Designing a minibinder against 8-oxo-dGTP diphosphatase

A phenylalanine sits on a strand near the end of the target chain, where a binder can reach both its ring and its backbone. Nearby is a helix bearing more aromatic residues and an arginine. The target is 8-oxo-dGTP diphosphatase from Bacillaceae, and the binder has 78 residues.

Target sequence: MLGMTLCIIKRNNELLLLNRDSSPAKGLWNGAGGKIEGNETPLECVIREIWEETSIDIRDLQIIYKGQVTWTVDNNDAGGFYIYLVEIPYDFIYTTPIKTEEGILDWKSIDWVLSKDNFGLGEAIPRYLPFVLYEDNPYAFHFTLLKNRLVDFSFKIMDEENSKILKT

Starting binder: MKRTLKFKRLDGDEEFEIEVDDDNRLELYRAAYRLFDDFNRDDYDSAIVTESVDDDGRLVYTARDEDGDAVYTFSFTL

All structures here are models, and each stated effect on binding comes from a computed interface score rather than an experiment.

At the start, the binder's first helix lays L26, Y29 and Y33 against the target, while its third strand pairs with the target's strand at F153 and F155. Every target residue named here is numbered above 100, and lower numbers belong to the binder. Each variant is built from and compared with the incumbent, the best design so far.

What does L to Y at position 26 do in the binder's helix?

Result: The score is about level, so the starting design stays. L26 rests on the target's P130 and Y134. The tyrosine keeps Y134 but exchanges P130 for L114, with which it makes a backbone hydrogen bond, apparently an even trade.

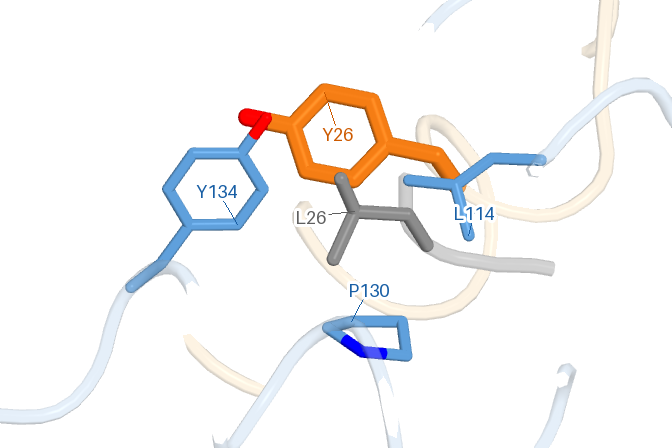
L to Y at position 26 beside target L114, P130 and Y134, with the old side chain gray, the new one orange and target residues blue. Dashes in these pictures mark polar contacts in a single prediction; the text counts only contacts that most of the models share.

How does R to H at position 30, one turn along, fare?

Result: It is expected neither to help nor to hurt, and is dropped. R30 only grazes the target's Y134. The histidine ring settles against it, with no evident benefit.

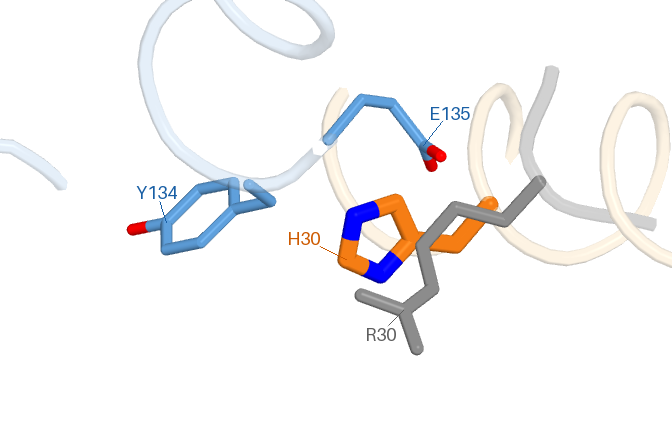
R to H at position 30, with target Y134 and E135.

What comes of combining D to P at position 22, D to E at 37, D to R at 45 and S to D at 46?

Result: The score hardly moves, and the incumbent remains. Position 22 loses a faint touch on the target's K116, and helix position 37 has no steady contact either way. Loop residues R45 and D46 merely brush K156, so no firm interaction is gained.

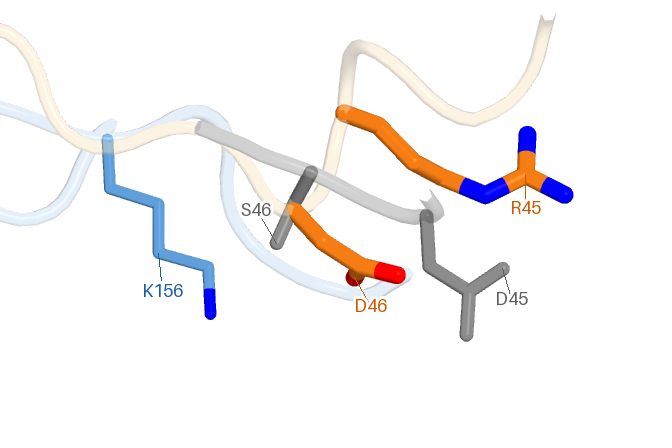
D to R at position 45 and S to D at 46, near target K156.

What if D to P at position 22 and L to Y at 26 join I to A at 48 and T to V at 50, both in the third strand?

Result: This variant is superior by the score and becomes the incumbent. Y26 now lies against the target's P130, F131, Y134 and E135, and hydrogen bonds to E135. Tyrosine plausibly suits this patch because it pairs a ring with a polar tip.

A48 keeps the contact with K156, and V50 adds D152 to its contact with S154. P22 has no steady partner, but D23 meets K116 and S46 meets K156, while Y33 leaves Y139. Since Y26 alone makes no difference, the gain seems to need at least one of the other mutations.

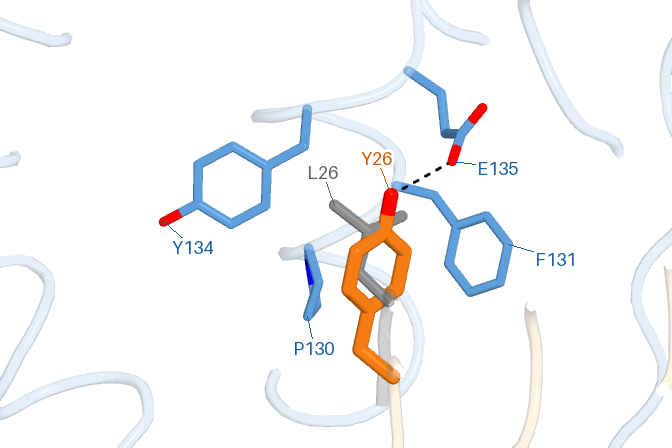
L to Y at position 26 among target P130, F131, Y134 and E135.

What happens with Y to F at position 26, A to M at 47, V to P at 49 and S to A at 52?

Result: The set is expected to hurt greatly and is discarded. No reliable bound arrangement emerges, so explanations rest on the old contacts. Phenylalanine lacks the hydroxyl that can bond to the target's E135. Proline has no amide hydrogen and could break the backbone pairing of position 49 with F155. Positions 47 and 52 have only marginal contacts to lose, but no mutation is isolated.

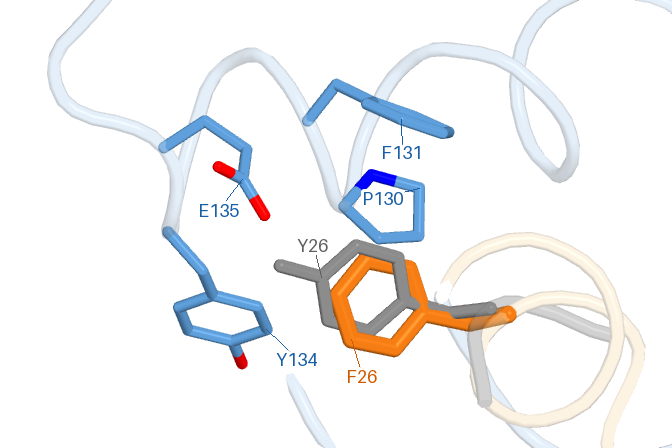
Y to F at position 26, overlaid on the incumbent's pose near target P130, F131, Y134 and E135.

How do Y to E at position 33 and S to D at 46 perform together?

Result: The pair is expected to help, and both are carried forward. In the incumbent, Y33 touches the target's F155 and I157 and hydrogen bonds to the I157 backbone. E33 keeps F155 and instead contacts and hydrogen bonds to Y139, a tyrosine whose hydroxyl is a natural partner for a carboxylate. D46 turns a simple contact with K156 into a salt bridge and a backbone hydrogen bond. Either mutation, or both, could supply the gain.

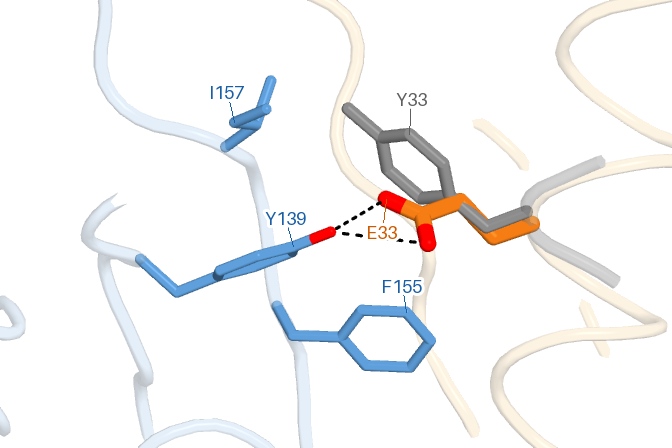
Y to E at position 33, with target Y139, F155 and I157.

What about E to V at position 33 on its own?

Result: Valine is inferior by the score, so E33 stays. It still meets the target's F155 but loses both the contact and the hydrogen bond with Y139. This suggests that glutamate's reach and polar end matter here.

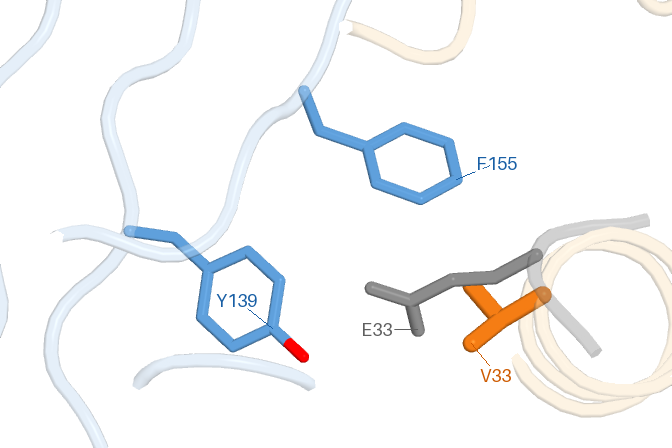
E to V at position 33 beside target Y139 and F155.

What follows from Y to A at position 26, D to S at 46, V to T at 50 and E to Q at 51?

Result: By the score this variant is far inferior, and it is set aside. The model cannot place it with confidence. Alanine removes the ring lying on the target's helix, and serine removes the charge facing K156. Threonine makes position 50 more polar, while glutamine neutralizes a residue whose backbone pairs with F153. Their separate costs are unknown.

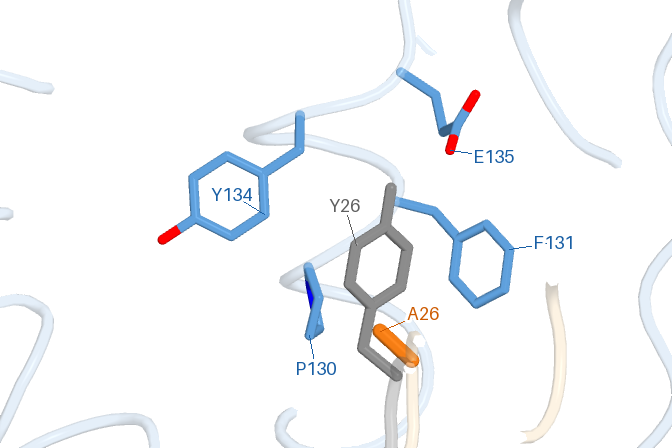
Y to A at position 26, overlaid on the incumbent's pose near target P130, F131, Y134 and E135.

What is the effect of V to L at position 71, in the binder's fifth strand?

Result: It is expected to help, and L71 enters the incumbent. Neither residue touches the target steadily, so contacts do not explain the gain. An effect on the binder's own packing is possible.

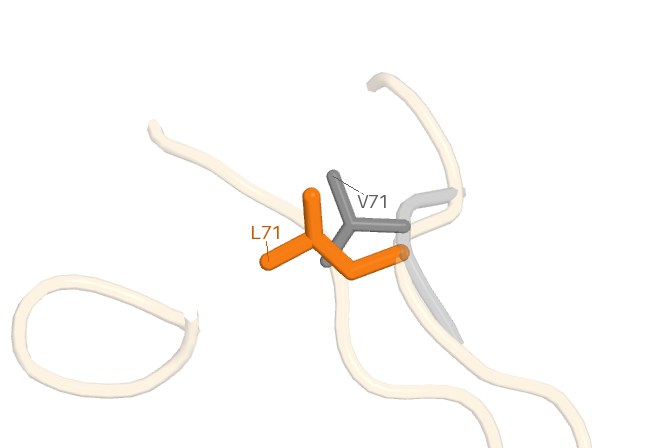
V to L at position 71, with no target residue close enough to draw.

And the same exchange in the third strand, V to L at position 50?

Result: This mutation is expected to hurt, and V50 is retained. Both residues lie against the target's D152 and S154, and the variant even gains a salt bridge from E51 to R127. The contacts thus leave the loss unexplained, though valine's branching next to the backbone generally suits strands better.

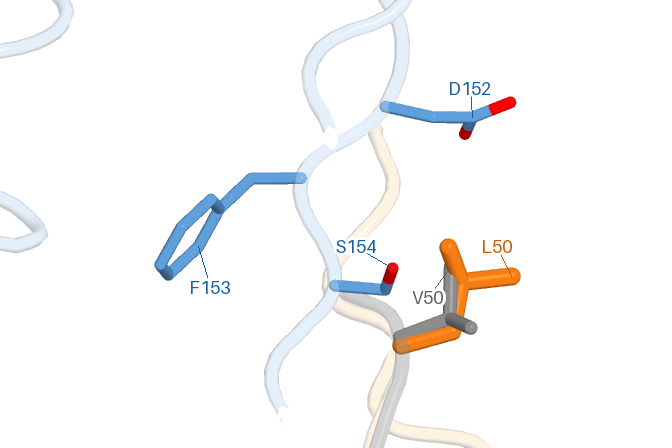
V to L at position 50, facing target D152, F153 and S154.

What if A to P at position 48 accompanies V to L at 50?

Result: The score marks the pair as far inferior, and neither is kept. No dependable pose is found. A48 rests on the target's K156, right beside the backbone pairing at position 49. Since L50 alone costs less, proline probably adds damage by distorting the strand.

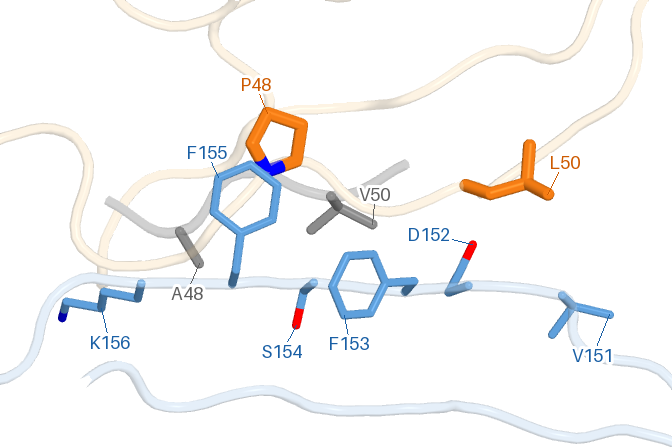
A to P at position 48 and V to L at 50, overlaid on the incumbent's pose along target V151 to K156.

How does I to V at position 18, in the second strand, compare?

Result: Valine is superior by the score and is adopted. The side chain loses one carbon and has no steady target contact before or after, so the interface offers no direct explanation.

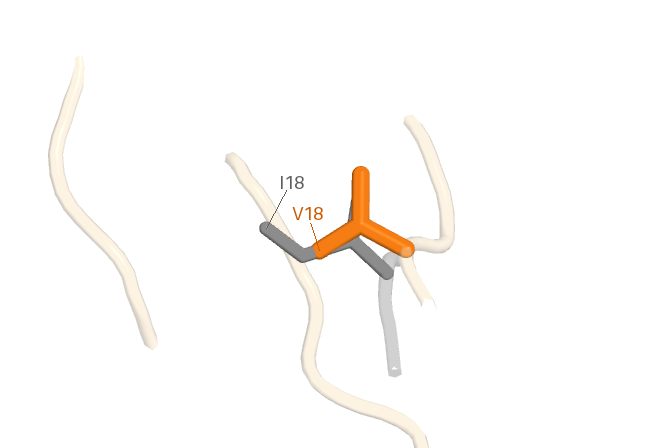
I to V at position 18, with no target residue near enough to show.

What do R to K at position 30, L to T at 59 and L to V at 78 bring?

Result: Together they are expected to help, giving a new incumbent. By now R30 forms a salt bridge with the target's E135 and a hydrogen bond with Y139. K30 preserves both and also lies against F131, which may suit its slimmer chain. Position 59 in the fourth strand and position 78 at the chain's end make no steady target contact, but the binder's R64 gains a salt bridge with D152. The credit cannot be divided among the three.

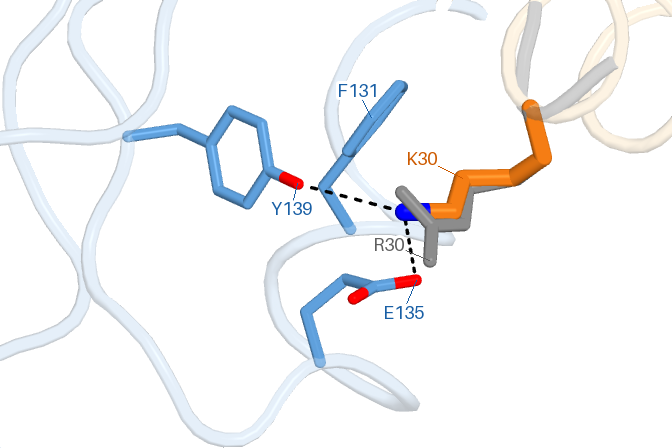
R to K at position 30, with target F131, E135 and Y139.

What does Y to Q at position 29 do, in the middle of the helix's contact face?

Result: The score is essentially unchanged, and Y29 stays. The tyrosine touches the target's R127, F131, F153 and F155, whereas glutamine reaches only F131 and F155. The ring's extra contacts seem dispensable.

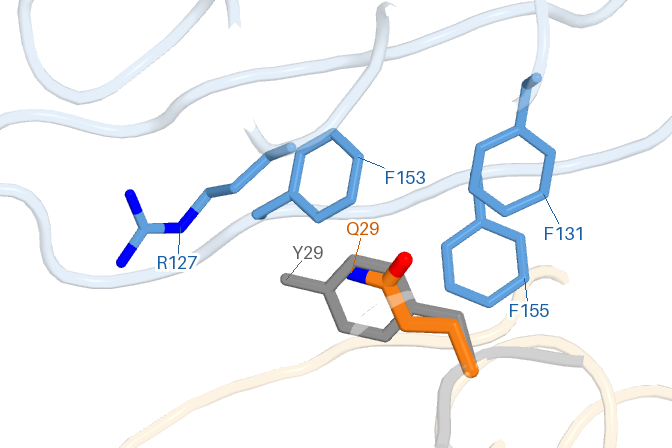
Y to Q at position 29 among target R127, F131, F153 and F155.

And Y to E at position 29?

Result: No real change in binding is predicted, so the incumbent stands. Glutamate also keeps the target's F131 and F155 while losing R127 and F153. The carbon stem of these side chains may provide enough contact, even with a charged tip.

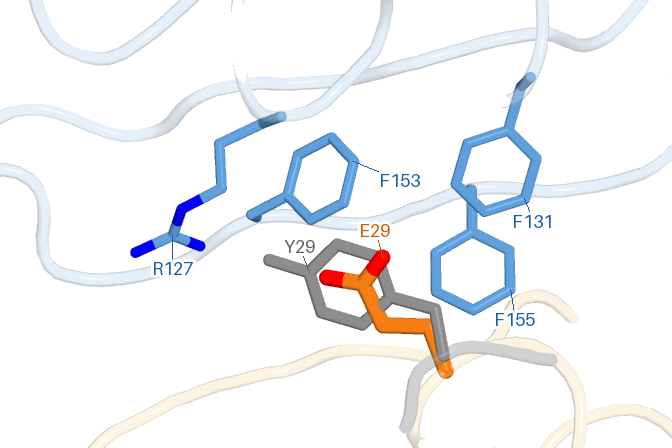
Y to E at position 29 among target R127, F131, F153 and F155.

What happens when R to Y at position 25 joins A to Q at 48, V to W at 49 and V to L at 50?

Result: The combination is expected to hurt badly and is not kept. Y25 removes a like-charge encounter with the target's R127, hydrogen bonds to it and touches P126. Q48 rests on K156, W49 keeps the backbone pairing with F155, and L50 loses S154.

Although Y26 gains contact with E135 and E51 with F153, K30 stops resting on E135, and both K30 and E33 lose their hydrogen bonds to Y139. The bulkier strand residues may shift the helix, though no single cause is established.

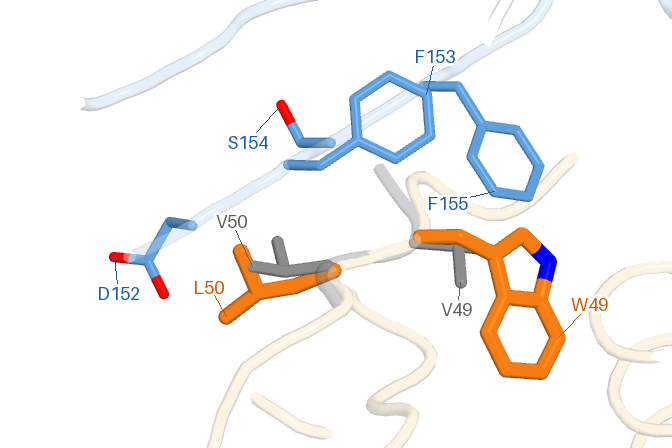
V to W at position 49 and V to L at 50, along target D152, F153, S154 and F155.

What is the outcome of R to Q at position 25, K to Q at 30 and E to K at 51?

Result: This variant is far inferior by the score and is rejected. Its placement on the target is uncertain. Q25 removes a positive charge near the target's R127, but K51 introduces another in place of a salt bridge partner. Q30 cannot form the salt bridge with E135. Lost charge pairing is a plausible cause.

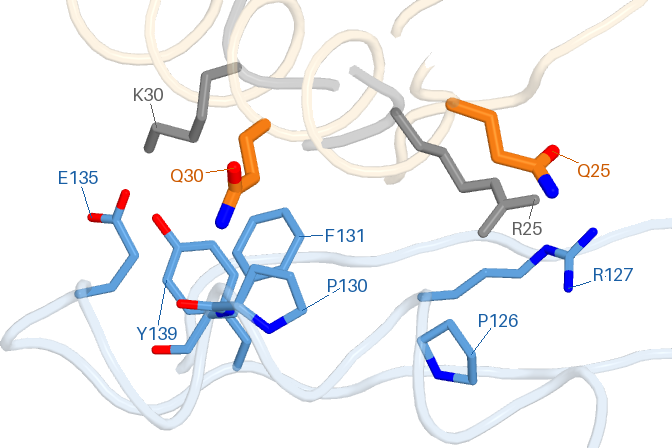
R to Q at position 25 and K to Q at 30, overlaid on the incumbent's pose near target P126, R127, P130, F131, E135 and Y139.

The best design overall is the incumbent formed by adding K30, T59 and V78. It is far superior to the start by the score, and its interface is predicted with confidence.

Final binder: MKRTLKFKRLDGDEEFEVEVDPDNRYELYKAAERLFDDFNRDDYDDAAVVESVDDDGRTVYTARDEDGDALYTFSFTV

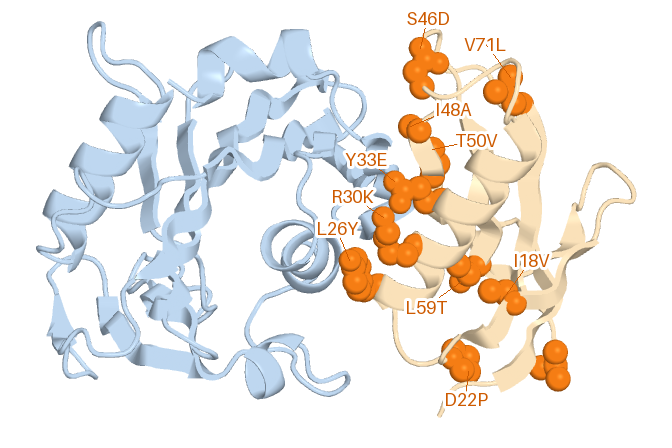
The final complex, with the target pale blue, the binder pale orange and side chains that differ from the start as orange spheres.

For this target, the predictions favor a binder that pairs a strand with F153 and F155 and lays a helix across the neighboring aromatic patch. On the binder's strand, V49 and E51 supply the backbone hydrogen bonds, with compact V50 between them. Charges are complementary: E51 faces the target's R127, R64 faces D152, and loop residue D46 sits by K156, holding it through a backbone hydrogen bond in the final model.

On the helix, the favored set is a tyrosine at position 26 for P130, F131, Y134 and E135, a lysine at 30 for E135 and Y139, and a glutamate at 33 for Y139. Position 29 accepts tyrosine, glutamine or glutamate, and positions away from the interface, such as 18 and 71, are worth varying.

The predictions argue against valine at 33 and leucine at 50. From combined mutations, and so with less certainty, they also disfavor proline or added bulk in the pairing strand, loss of the tyrosine at 26, and removal or reversal of the charges at 30 and 51.